Designing a small helical binder for eIF5B

The chemical problem at this site is that oily side chains on a helix and neighboring strands lie beside polar loops and backbone groups. A binder has to cover the nonpolar surface while compensating any polar group it takes away from water. Our target comes from an animal eukaryotic translation initiation factor 5B, and our binder is a 79-residue helical miniprotein.

Target sequence: MKAEVAQELKSALSSIRLQERGVFVQASTLGSLEALLEFLRTSSIPYSGIRIGPVVKRDVMKASVMLEHDSQYAVILAFDVKIERDAQDMADHMGVKIFHAN

Starting binder: EELEARVRRIRRRIERVRRRIRGENNPFIQLAIRLALALAALLRRLARRGSSSEEERERRERRARKFLEFVESIYESLQ

All the structures and binding effects here are computed estimates, which only experiments could confirm. Each step makes substitutions in the best binder so far, the working design. The starting binder has no reliably modelled position on the target, and until a design has one, we cannot assign its contacts and must explain its outcomes cautiously.

Step 1. We begin with L37P in the binder's second helix and F70L in its third; neither original residue has known contacts. Predicted affinity decreases, and the placement stays uncertain. Proline lacks the backbone NH that a helix needs, so it is a plausible culprit, though the pair is tested together.

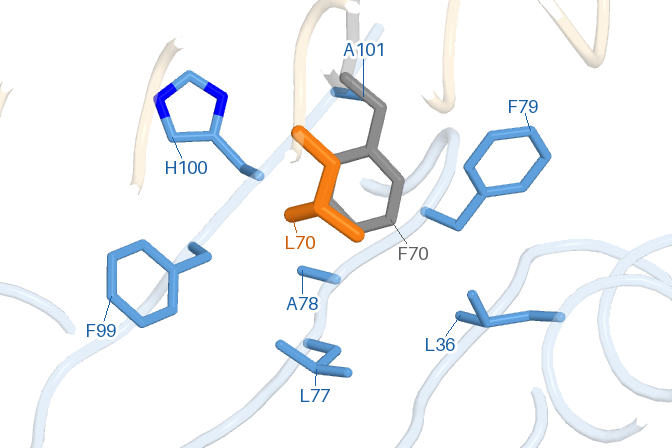
F70L near target L77, F79 and F99, with the old side chain gray, the new one orange and target residues blue. Throughout, dashed lines are the polar contacts of just the one model drawn; the text follows the consensus of the predictions, so the two can differ.

Step 2. R34Q and R45Q replace two second-helix arginines, whose partners are unknown, with neutral amides. The variant is predicted to bind more weakly. It remains unplaced, so we cannot say whether the lost charge matters at the interface.

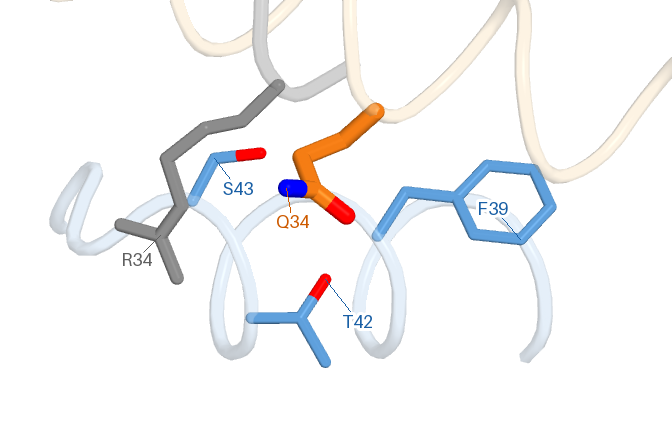
R34Q near target F39, T42 and S43, with the old binder laid onto the new pose.

Step 3. Staying on that helix, again without assigned contacts, F28Y adds a hydroxyl to a ring and R34L trades charge for hydrocarbon. Predicted affinity falls, and no dependable arrangement emerges to explain why.

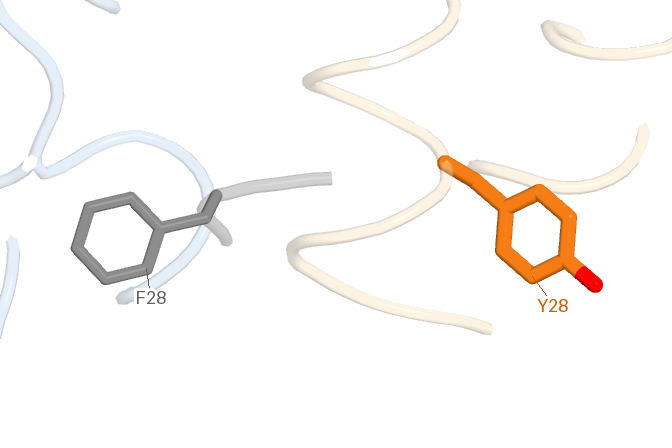
F28Y with the old binder laid onto the new pose and no target residue close enough to draw.

Step 4. L39M puts a more flexible chain in the second helix, while E69L removes an acid from the third. What the old residues touch is unresolved. The model predicts weaker binding, so this combination, more hydrophobic overall, brings no benefit.

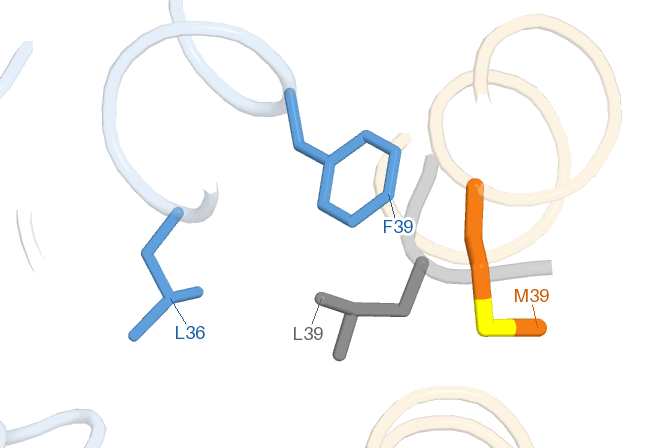
L39M beside target L36 and F39.

Step 5. I74A alone trims a branched third-helix residue, of unknown contacts, to a methyl group. Predicted affinity decreases. Lost hydrophobic packing, within the binder or against the target, could be responsible.

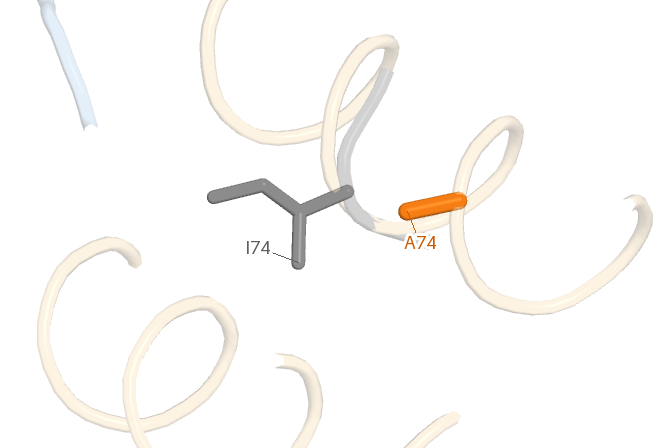
I74A with the old binder laid onto the new pose and no target residue within drawing range.

Step 6. We return to binder R45, still without a known partner, and try R45V. This is predicted to bind more weakly. Valine suits helices poorly, but the glutamine variant also lost ground, so removal of arginine may be the common thread.

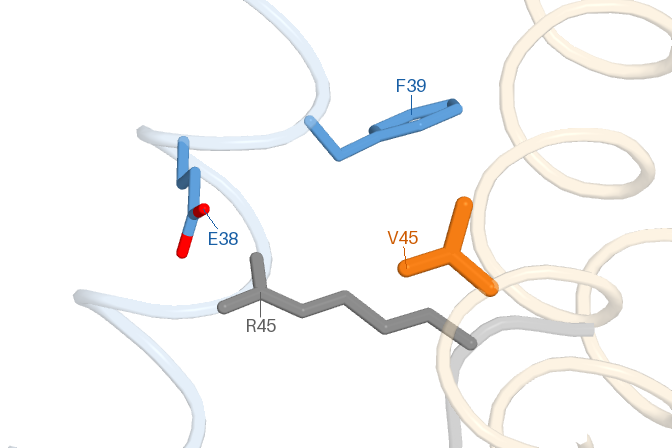
R45V near target E38 and F39.

Step 7. S73K gives the third helix a long, positive side chain in place of a small hydroxyl with no established contact. Computed affinity goes down. The position of the binder is too uncertain to distinguish an effect of size from one of charge.

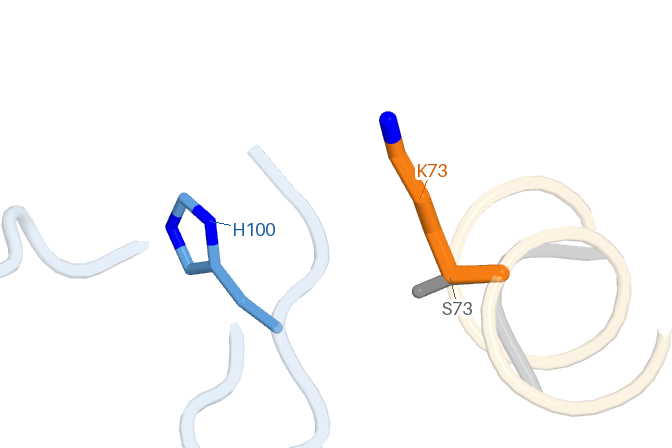
S73K beside target H100.

Step 8. L31F and F70L add a ring to the second helix and take one from the third, at positions with no defined contacts. Predicted affinity is essentially unchanged, and the binder is still unplaced. The effects may cancel or may both be small; we keep the starting design.

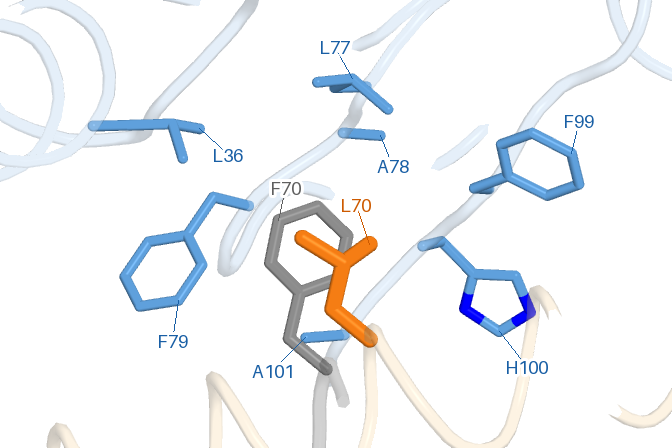
F70L among target L36, L77, F79 and F99.

Step 9. A38I and F70Y enlarge one residue on each of these helices, neither with a known partner. Weaker binding is predicted. Extra bulk or a poorly accommodated hydroxyl might be at fault, but there are no trustworthy contacts to check.

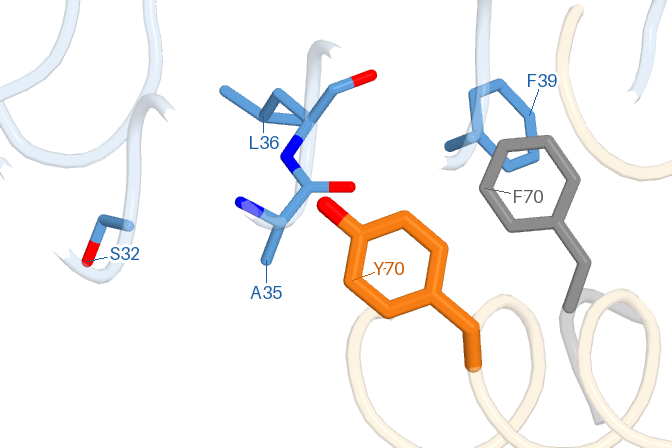
F70Y near target A35, L36 and F39, with the old binder laid onto the new pose.

Step 10. F70H, on its own, replaces that same unplaced phenyl ring with a smaller, more polar one. Predicted affinity decreases. Together with the tyrosine variant, this tentatively suggests that polarity is unwelcome here.

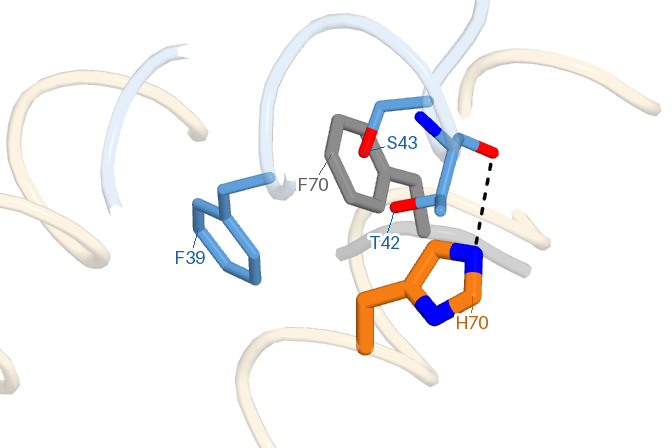
F70H near target F39, T42 and S43, with the old binder laid onto the new pose.

Step 11. L31V shortens a second-helix leucine whose contacts remain undefined. The result is predicted to bind more weakly, perhaps because valine has less reach and a lower helix propensity. Our working design is still the starting sequence.

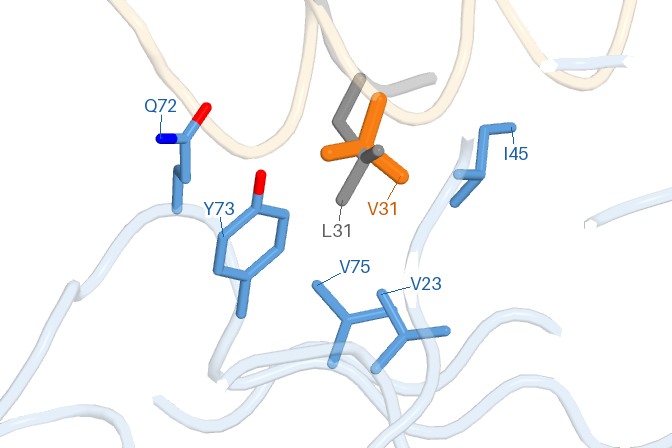
L31V near target V23, I45, Y73 and V75.

Step 12. F28Q and E69Q replace a second-helix ring and a third-helix acid, both without assigned partners, with glutamines. Predicted affinity increases greatly, the binder takes up a well-defined position, and we carry both forward. Binder Q28 rests against target Q72 and K97 and hydrogen-bonds to the backbone of A74 and G95. Binder Q69 lies against target A101 and bonds to the backbone of N102. An amide can both donate and accept hydrogen bonds, so these two may fix the binder's orientation in a way that the earlier tyrosine and leucine could not. We cannot divide the credit between them.

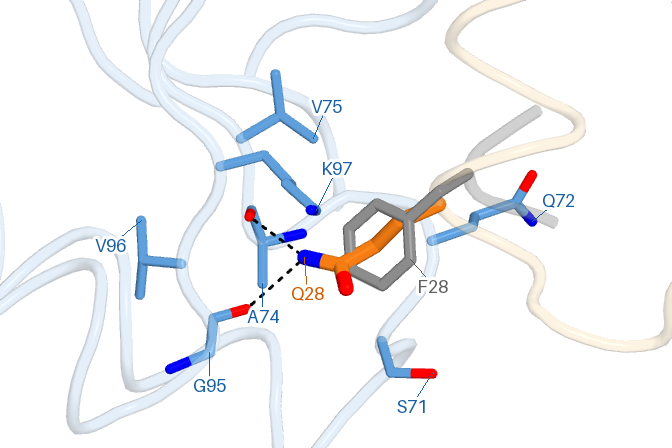
F28Q among target Q72, A74, G95 and K97.

Step 13. Next come L42F and R63H. In the second helix, L42 packs against target F39; in the third, R63 only grazes target A35. Predicted affinity decreases. Binder F42 still meets F39, and H63 brushes target G31, S32 and A35. Elsewhere, binder R34 gains a hydrogen bond to target Q72, and binder F67 reaches A35. These added contacts do not explain the loss.

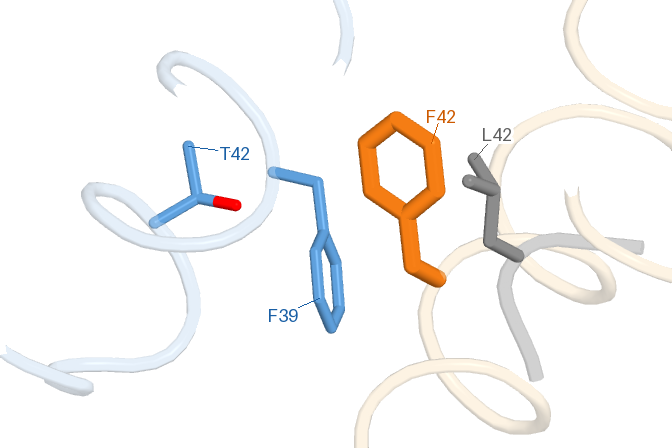
L42F beside target F39 and T42.

Step 14. P27I and L35Y both alter the second helix, where P27 touches target Q72 and L35 nestles against target F39, I45 and L77. The variant is predicted to bind far more weakly and loses its defined placement. Tyrosine may be too large and polar for that oily recess, or proline may be needed to shape the start of the helix.

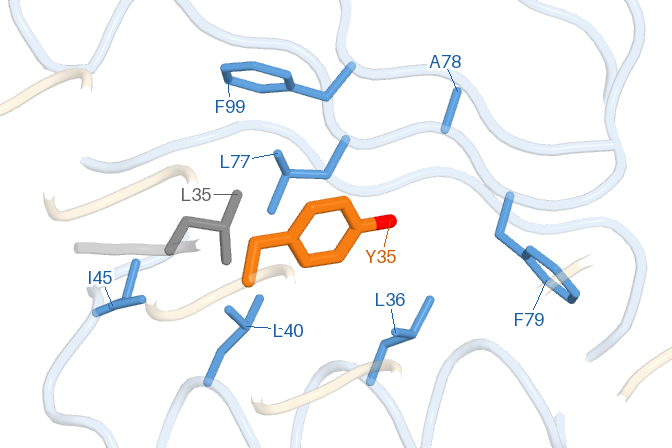
L35Y among target L36, L40, I45, L77 and F99.

Step 15. Now we try F70L by itself. The binder's ring contacts target L36, the stretch from L77 to F79, and F99 through A101. Predicted affinity increases, and the leucine joins the working design. L70 touches only target F99 and H100, while binder S73 gains contact with F99. A smaller residue that stays nonpolar, unlike histidine, may let the helix settle better against the strand. The same substitution brought no gain in steps 1 and 8, so its value seems to depend on the surrounding sequence.

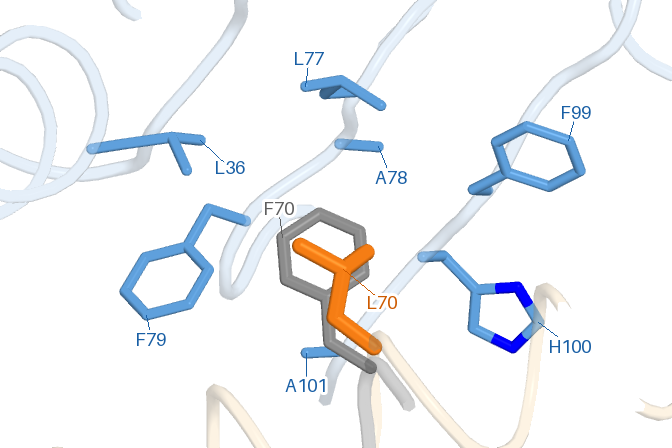
F70L beside target L77, F79, F99 and H100.

Step 16. P27M changes the proline that touches target Q72, and I74W enlarges the isoleucine lying against target F99. Predicted affinity drops sharply, and the binder can no longer be placed with confidence. Tryptophan may crowd the strand; since alanine also fared poorly, position 74 may prefer an intermediate size. Both large losses involve replacing P27, though never alone.

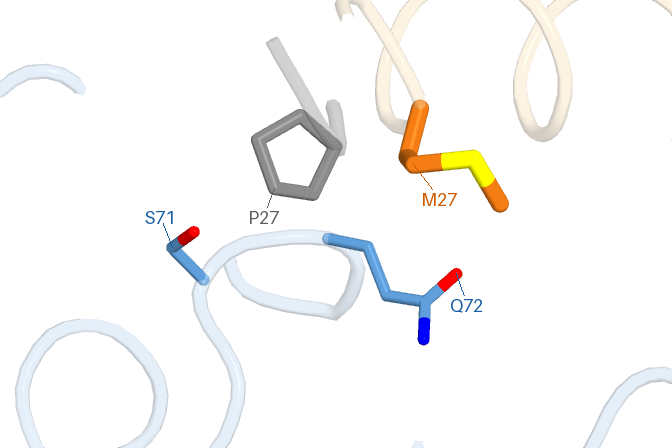
P27M near target S71 and Q72.

Step 17. L42N and R63N put short amides where the binder packs against target F39 and A35, respectively. This design is predicted to bind more weakly. Binder N42 keeps F39 and hydrogen-bonds to target T42, but N63 only skims target S32, A35 and F79. Binder K66 loses its packing and backbone hydrogen bond with target N102, and binder S73 loses F99. The new bond apparently cannot repay a loosened third helix.

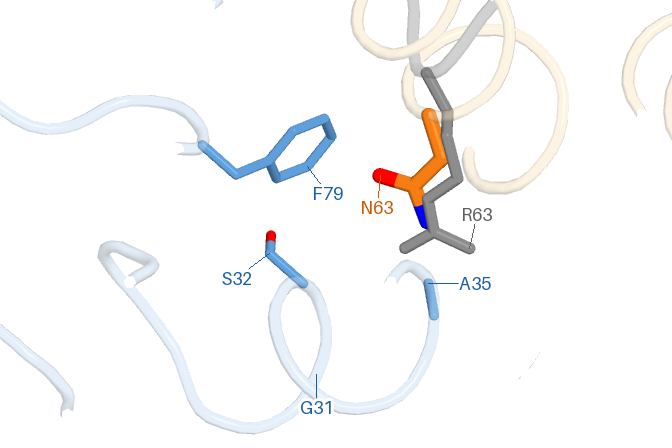
R63N near target G31, S32, A35 and F79.

Step 18. L31F and L39A enlarge one second-helix residue and shrink another. Binder L31 touches target Q72 and Y73, while binder L39 meets target F39. The pair is predicted to bind more tightly, and we keep it. F31 retains the leucine's partners and extends to target V23, I45 and V75, while A39 still touches F39. Binder F67 gains target F39 and binder L70 gains F79, although binder L35 loses I45 and L77, and R63 loses its packing against A35. The ring probably fills a hydrophobic hollow and the alanine may allow closer approach, but neither effect is isolated.

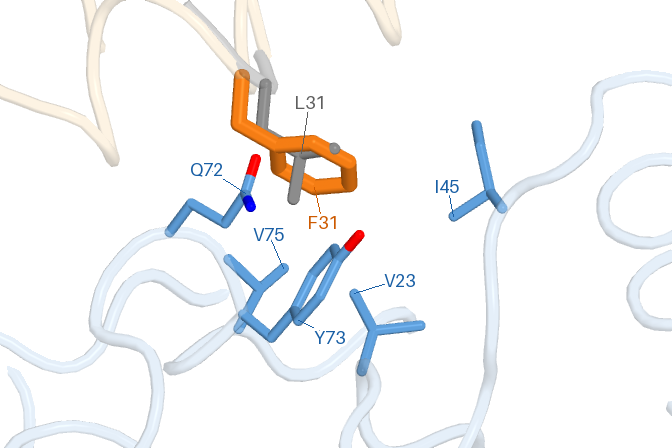
L31F among target V23, I45, Q72, Y73 and V75.

That gives our best design, carrying F28Q, L31F, L39A, E69Q and F70L. It has a confidently modelled interface and is predicted to bind far more tightly than the start.

Final binder: EELEARVRRIRRRIERVRRRIRGENNPQIQFAIRLALAAAALLRRLARRGSSSEEERERRERRARKFLQLVESIYESLQ

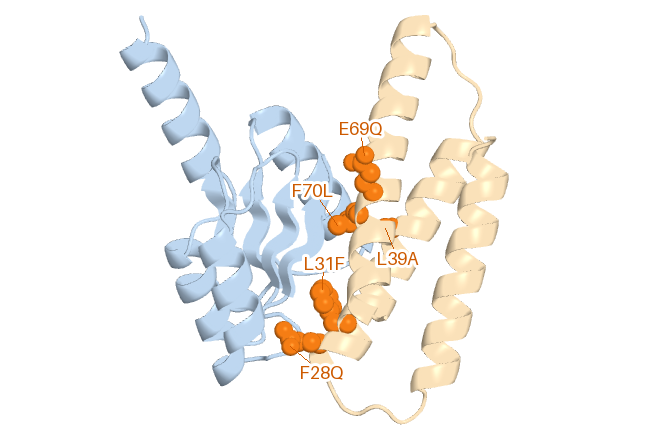
The whole final complex, with the target pale blue, the binder pale orange and side chains that differ from the start as orange spheres.

So what does this target want? The predictions favor a nonpolar center with polar anchors around it. Binder L35, A38, A39, L42 and F67 surround target F39; binder L70 spans target F79 and F99, with I74 also on F99; and an aromatic residue at binder position 31 reaches target V23, I45 and V75. At the edges, the predictions favor glutamines at binder positions 28 and 69, bonding to the target backbone. In the final model, binder R34 and S73 also bond to backbone, while binder R63 and K66 form salt bridges with target E38 and D80.

The predictions argue against shortening position 31 to valine, trimming I74 to alanine, or placing lysine at 73 or a polar ring at 70. With less certainty, because these substitutions came in pairs, they discourage replacing P27, forcing large rings into 35 or 74, and putting proline in the middle of the second helix. Throughout, they favor a good fit over sheer bulk or additional contacts.